Target, a bacterial SGNH hydrolase-type esterase domain-containing protein: MAGQETLRLAVLGDSLTAGYGLAPEEAFPARLEKALREQGCAVRVINAGVSGDTSAGGLARLEWTLADEPHIVLVNLGGNDTLRGLAPEHTRANLDAILTRLRERGVQPILAGMRAPRNFGRDYYIPFDALYPSLAEKHDVPFYPFFLEGVAGVPELNLPDGIHPNAQGVEEIVRRILLVVKDVVTQEKAAIE

Starting design, a 63-residue minibinder: MTITERLSETLVILFEKRAKNEAIIYLKDGGARERAKKELAIVLGKIAVLRPIYVQMKKEENQ

Computed backbone of the complex, before any changes:
Amino acid sequence: MAGQETLRLAVLGDSLTAGYGLAPEEAFPARLEKALREQGCAVRVINAGVSGDTSAGGLARLEWTLADEPHIVLVNLGGNDTLRGLAPEHTRANLDAILTRLRERGVQPILAGMRAPRNFGRDYYIPFDALYPSLAEKHDVPFYPFFLEGVAGVPELNLPDGIHPNAQGVEEIVRRILLVVKDVVTQEKAAIE
Amino acid sequence: MTITERLSETLVILFEKRAKNEAIIYLKDGGARERAKKELAIVLGKIAVLRPIYVQMKKEENQ
């Protein structure tokens, strides 16, 4: 039946995508899928999260993600880069390569940003934080500025480690990003039809 | 669960081991670092064999 094909959205990410400390159905990809379907989107969300991965790790396994033939890839990487203090220009280069490859393959990217710890000093966090809007502008891609907006630093929305969202935290992340993702899903569905 | 799905799960485990050992190599010295280097080499070898097989199998499924 025409128009019934399910869009495939892969989330390329780290532990925030993989769902560290959560049941599989509580992880961000599963909750995003549920929320999109409740909005009437015929979408399948693929969890391409790998706990601990940096932007370099995400780049190294990009072809594994693309083998599922996603229409859309939501990229959320860089958290482990900044936790390790890796140079922001290397994080930028890796994300740039990911976005370039997605566009070459005709896959619609969405970029979700991260922020460096403030205690790393301005010489680190200013260039780190700025890499995300810079790349979104360069590639003209849909952009969600900070994946953990509304959740970072809120103890009630995180596991005891204070870093990884609990199930309520994931729900809040989904609530905040949903409109950006839904708009892209709707546009991609129309482009395919 | 299909063979392709089992292979994907195996690759996720290997990617996670890669990430853990890379972090140890970056952050630690001495014996922990040397053990992580040895483990990383084994993990990278397994990925090098299994990832192209997975990609090819997915292409065949989608044809």
């Amino acid at each position: 039946m025409a128009g019934q094909e399910t869009l495939r959205l892969a989330v390329l990410g780290d532990s925030l995508t993989a769902g560290y400390g959560l049941a599989p159905e509580e992880a961000f990809p599963a909750r995003l899928e549920k929320a999109l379907r409740e909005q009437g989107c015929a979408v399948r969300v693929i969890n391409a999260g790998v706990s601990g991965d940096t932007s370099a790790g995400g780049l190294a396994r990009l072809e594994w993600t693309l083998a599922d033939e996603p229409h859309i890839v939501l990229v959320n990487l860089g958290g482990n880069d900044t936790l390790r203090g890796l140079a922001p220009e290397h994080t930028r280069a890796n994300l740039d390569a990911i976005l370039t490859r997605l566009r070459e393959r005709g896959v619609q990217p969405i970029l979700a940003g991260m922020r460096a710890p403030r205690n790393f000093g301005r010489d680190y966090y200013i260039p780190f934080d700025a890499l995300y809007p810079s790349l979104a502008e360069k590639h003209d891609v849909p952009f969600y500025p900070f994946f953990l907006e509304g959740v970072a630093g809120v103890p009630e929305l995180n596991l005891p480690d204070g870093i990884h969202p609990n199930a309520q935290g994931v729900e809040e992340i989904v609530r905040r990003i949903l409109l950006v993702v839904k708009d892209v899903v709707t546009q991609e569905k129309a482009a395919i039809e | 669960m299909t063979i392709t799905e089992r292979l994907s799960e195996t690759l996720v485990i290997l990617f996670e081991k890669r990430a853990k050992n890379e972090a140890i190599i970056y952050l630690k010295d001495g014996g922990a670092r040397e053990r992580a280097k040895k483990e990383l080499a084994i993990v990278l070898g397994k990925i090098a064999v299994l990832r192209p097989i997975y990609v090819q199998m997915k292409k065949e499924e989608n044809q």

The site centred on a helical stretch of the target running from G57 to D68 and including R61 and W64. Beside it lay a strand (I46 to G49) leading into a loop (V50 to D53), with R84 and L86 forming a further patch. The binder's first helix reached from W64 across the loop to R84, while its second helix followed the target from A60 to E69.

All structures and effects on binding described here were computed, not measured. Each variant was built from and compared with the best design up to that point, called the parent.

## Variant 1: F15->H + E16->K

When F15->H + E16->K was introduced, the predicted complex was weaker. In the parent's first helix, F15 lay against the target's V50, R61 and W64, and E16 also touched V50. The variant could not be placed reliably on the target. Histidine is smaller and more polar than phenylalanine, and lysine reversed the charge at position 16, so either mutation could have contributed. Neither was kept.

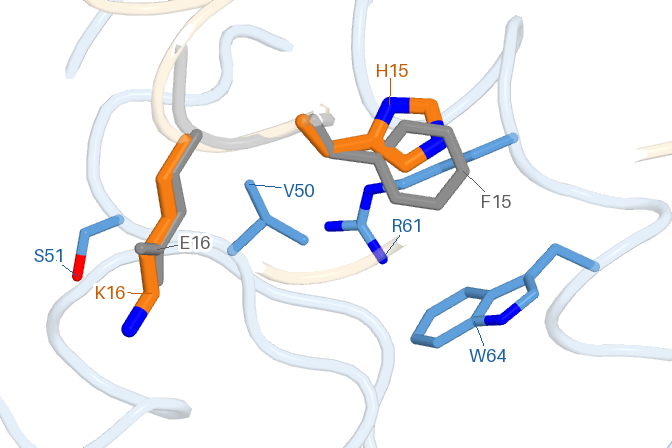
F15->H + E16->K overlaid on the parent's pose, with old side chains in gray, new ones in orange and target residues V50, S51, R61 and W64 in blue. Only one of the repeated predictions is pictured each time, with dashes for its possible hydrogen bonds; the text goes by what most predictions agree on, which may be fewer bonds.

## Variant 2: E16->K

Once E16->K alone was in the sequence, the expected affinity was lower. The glutamate had rested against the target's V50, whereas the lysine variant had no dependable binding mode. This mutation was therefore enough to do harm with F15 intact. The loop may suit the shape or charge of glutamate better, although the V50 contact did not reveal why. The starting design remained the parent.

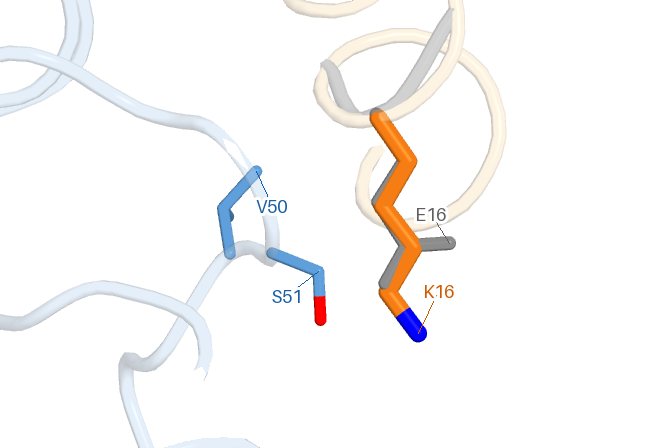
E16->K overlaid on the parent's pose beside target residues V50 and S51.

## Variant 3: S8->R + V55->I

Here S8->R + V55->I raised predicted binding. In the first helix, S8 had formed a hydrogen bond with the target's W64. The longer arginine lay against that ring, hydrogen-bonded to the backbone of N47 and formed a salt bridge with D68.

In the second helix, V55 had only grazed the target's E63 and A67, and the larger isoleucine settled against both. The binder's L11 also gained contact with W64. Both mutations plausibly helped by reaching farther, but their shares could not be separated. This variant became the parent.

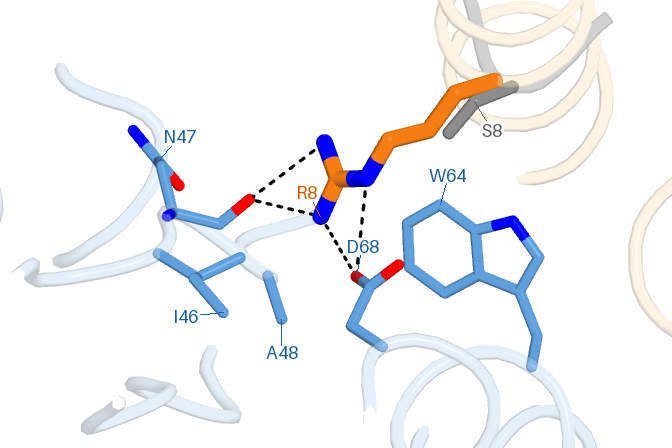
S8->R with target residues I46, N47, A48, W64 and D68.

## Variant 4: E16->D + A19->K

The computed verdict on E16->D + A19->K was greatly reduced binding. Both binder positions faced the target's loop, E16 at V50 and A19 at G52, and the variant could not be positioned with confidence. An alanine lying against a glycine suggests a close approach with little room for lysine. Aspartate kept the charge at position 16 but shortened its reach, which may have added to the loss. The pair was discarded.

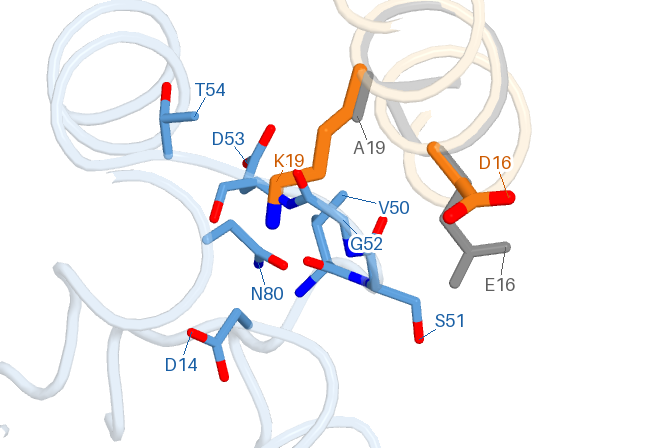
E16->D + A19->K overlaid on the parent's pose, with target residues including V50, S51, G52 and D53.

## Variant 5: Y26->Q + K38->E

With Y26->Q + K38->E, the binder was predicted to grip the target far better. Y26, in the first helix, had leaned on the target's R84 and L86. Glutamine gave up L86 but stayed against R84 and hydrogen-bonded to its side chain and backbone, as a flexible amide can. The binder's A23 also came into contact with R84.

Position 38, in the second helix, made no consistent target contact before or after. Q26 was thus the likelier cause, though an indirect effect of E38 could not be excluded. Both mutations were carried forward.

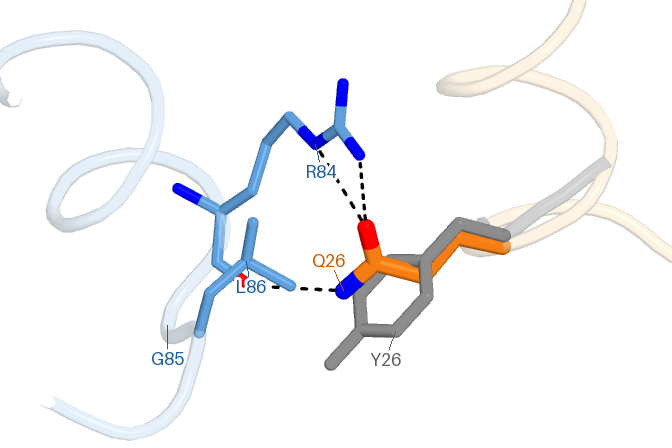
Y26->Q with target residues R84, G85 and L86.

## Variant 6: F15->V

When F15->V was introduced, the modelled complex was far weaker, and no reliable placement emerged. The phenylalanine ring had spanned the target's V50, R61 and W64. Valine is also hydrophobic, but it was probably too short to bridge them, and its branching is less favorable in a helix. The parent kept F15.

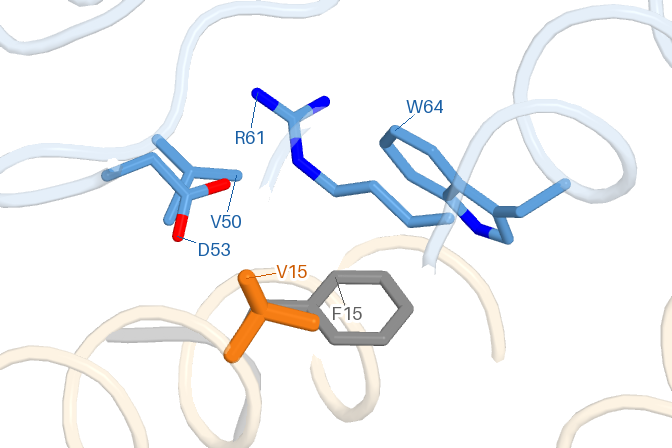
F15->V overlaid on the parent's pose among target residues V50, D53, R61 and W64.

## Variant 7: F15->L + R18->V

Once F15->L + R18->V was in the sequence, predicted affinity was much lower, and the binding mode became uncertain. Leucine replaced the flat ring that had met the target's V50, R61 and W64. In the starting design, the binder's R18 had formed a salt bridge with D53 and a hydrogen bond to the G57 backbone, neither of which a valine side chain can make. Removing its positive charge from near the target's R61 evidently did not compensate for the combined changes. The parent was retained.

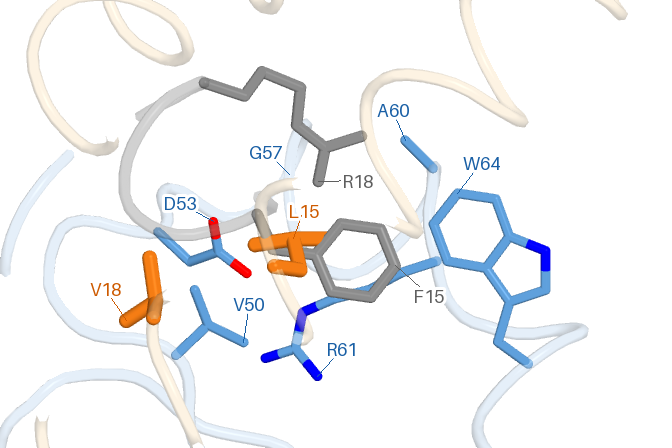
F15->L + R18->V with target residues V50, D53, G57, A60, R61 and W64.

## Variant 8: E16->N + Y54->D

The verdict on E16->N + Y54->D was a large drop in predicted binding. In the parent, E16 touched the target's V50 and S51, while Y54 in the second helix lay against W64 and A67 and hydrogen-bonded to D68. The variant gave no trustworthy arrangement to inspect. Aspartate removed an aromatic surface and would have put a negative charge near D68, and the shorter asparagine may have fitted the loop less well. Both were dropped.

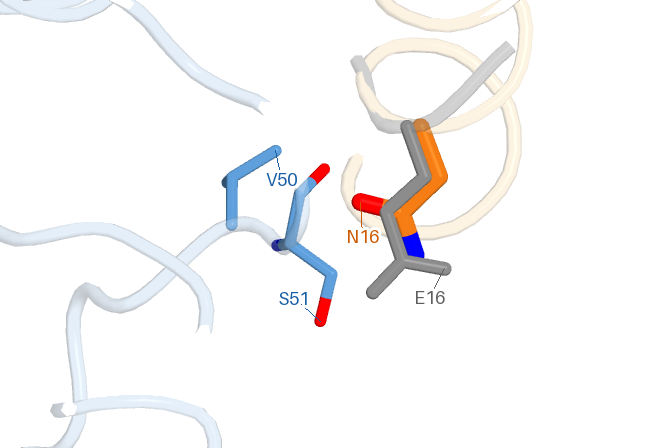
E16->N overlaid on the parent's pose next to target residues V50 and S51.

## Variant 9: R8->S + Q26->Y

Here R8->S + Q26->Y, which restored two starting residues, sharply lowered modelled binding. Serine only brushed the target's W64 and lost the links to N47 and D68. Tyrosine returned to R84 and L86 without the glutamine's hydrogen bonds. The binder's E16 also lost contact with S51, as did A23 with R84. Since I55 and E38 were still present, at least one of R8 and Q26 appeared important in its own right, and both stayed in the parent.

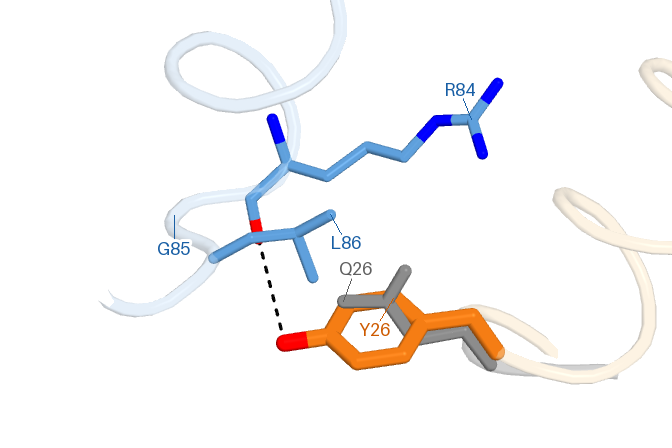
Q26->Y with target residues R84, G85 and L86.

## Variant 10: F15->Y + E16->H

With F15->Y + E16->H, the binder was expected to hold the target far less well. Tyrosine kept the contacts with the target's V50, R61 and W64. Histidine left V50 but stayed against S51 and hydrogen-bonded to its backbone. Elsewhere, the binder's R18 gained packing against G57, while A23 parted from R84 and I55 from E63.

These contacts did not readily explain so large a loss. Burying the tyrosine hydroxyl or losing the charge at position 16 might have been costly. The variant was set aside.

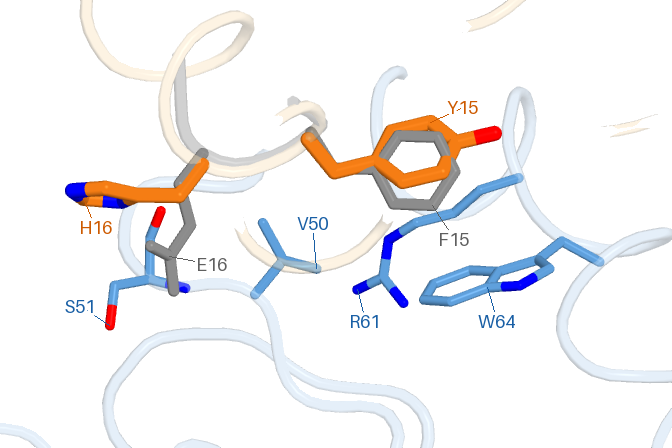
F15->Y + E16->H with target residues V50, S51, R61 and W64.

## Variant 11: R51->E

When R51->E was introduced, the predicted complex was far tighter. R51, in the second helix, had hydrogen-bonded to the backbone of the target's A60 and touched W64. Glutamate kept only the W64 contact, so no new interaction accounted for the gain. One possible reason was electrostatic: the target's R61 and the binder's R18 already lay close together, and replacing another arginine in that region with an acid may have eased repulsion. This variant became the parent.

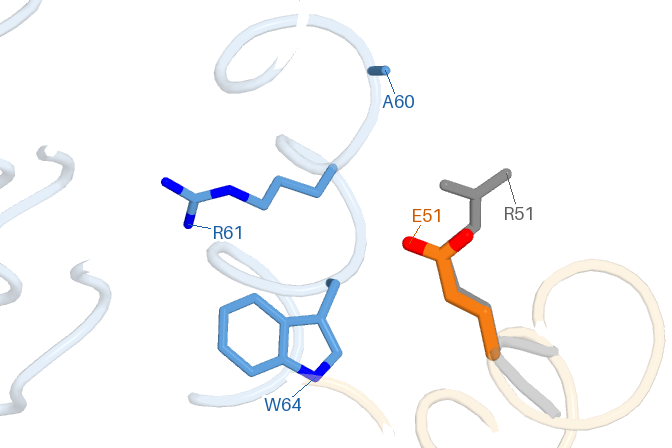
R51->E with target residues A60, R61 and W64.

## Variant 12: R8->W + V12->I

Once R8->W + V12->I was in the sequence, computed affinity was much lower, and the binder had no clear placement. Both first-helix positions had touched the target's W64. Tryptophan could not reproduce the arginine's salt bridge with D68 and probably lost its bond to the N47 backbone. Added bulk at either position may also have crowded W64. Neither mutation was adopted.

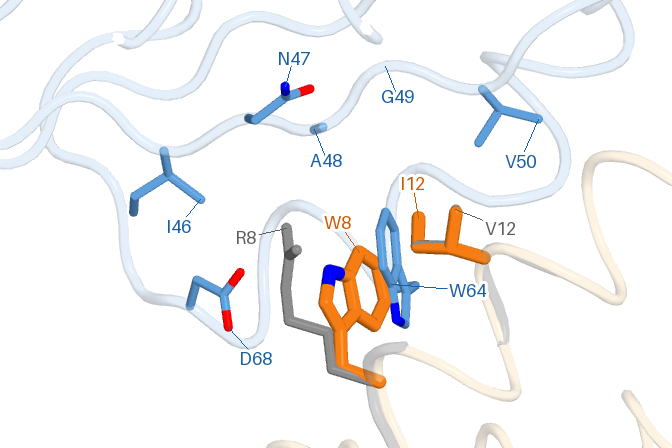
R8->W + V12->I overlaid on the parent's pose, with target residues I46 to V50, W64 and D68.

## Variant 13: A23->E

Here A23->E kept predicted binding about steady. Like the alanine before it, this first-helix glutamate rested against the target's R84, but it formed no salt bridge despite their opposite charges. The position seemed to have room for a longer side chain without rewarding it. The parent kept A23.

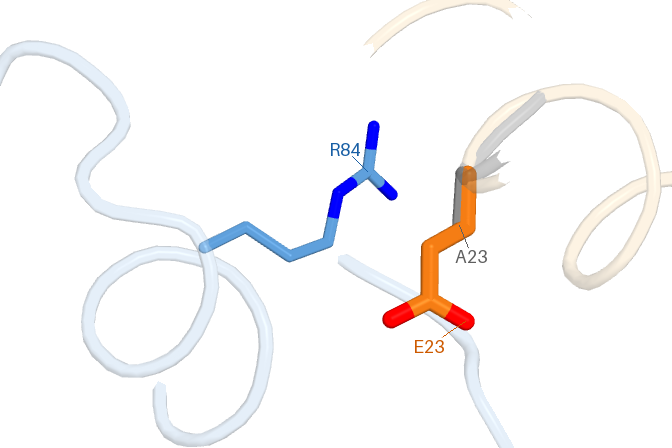
A23->E beside target residue R84.

## Variant 14: E22->K

The modelled verdict on E22->K was essentially unchanged binding. E22, in the first helix, had only skimmed the target's R84, and lysine made no lasting contact. The binder's R18 lost its hydrogen bond to the G57 backbone with no evident net cost. Position 22 was probably too peripheral for its charge to matter much. The mutation was not carried forward.

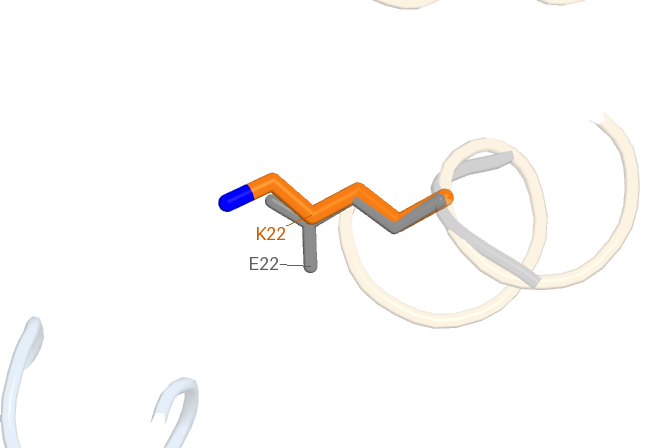
E22->K, with no target residue near enough to be drawn.

## Variant 15: A23->E + Q26->H

With A23->E + Q26->H, the binder's predicted grip was about the same. This time E23 added a salt bridge to its contact with the target's R84, while histidine touched R84 without the hydrogen bonds glutamine had made. Since A23->E alone had been neutral, the new salt bridge may have offset the lost bonds. The parent stayed in place.

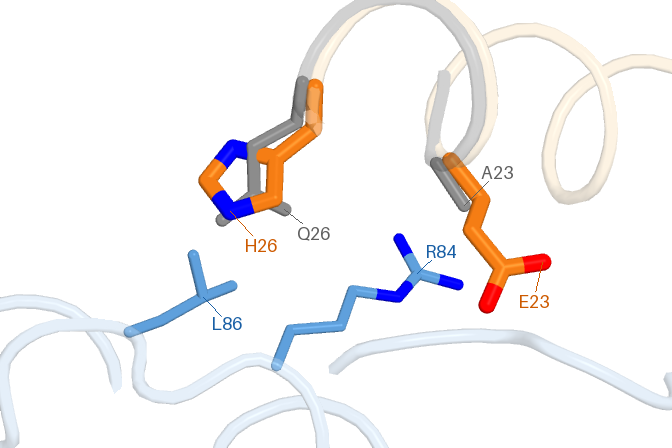
A23->E + Q26->H with target residues R84 and L86.

## The resulting design

Variant 11 was the best design overall, carrying S8->R + Y26->Q + K38->E + R51->E + V55->I. It was predicted to bind far better than the starting design, with a confidently modelled interface.

Final sequence: MTITERLRETLVILFEKRAKNEAIIQLKDGGARERAKEELAIVLGKIAVLEPIYIQMKKEENQ

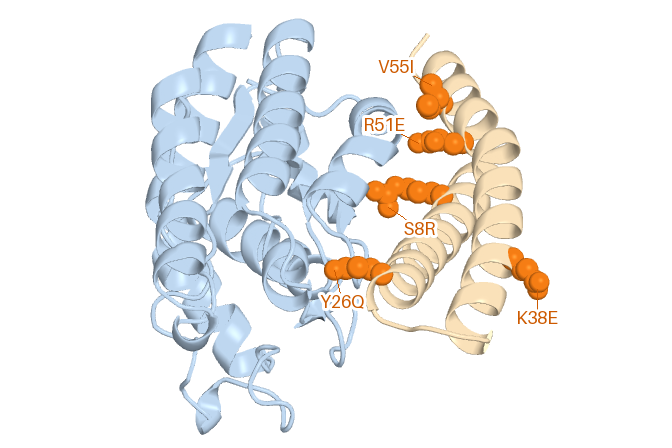
The whole final complex, with the target in pale blue, the binder in pale orange and side chains that differ from the start as orange spheres.

## What the predictions favored

The predictions favored a binder that surrounded the target's W64 with hydrophobic side chains: L11, V12, F15 and Y54, with I55 alongside at E63 and A67. Toward the target's loop, they favored glutamate at binder position 16 and, more tentatively, a small residue at 19. The preferred polar contacts came from an arginine at 8 reaching N47 and D68 and a glutamine at 26 bonding to R84, although E23 with H26 served about equally well. Glutamate was strongly preferred to arginine at 51. The binder's K58 and N62 engaged D68 and E69 but were never varied.

The clearest things to avoid were valine at 15 and lysine at 16, each unfavorable alone, and every other variant that altered either position also fared worse. Lysine at 19, valine at 18, aspartate at 54 and added bulk at 8 and 12 were disfavored only in pairs of mutations, so their individual costs remained uncertain.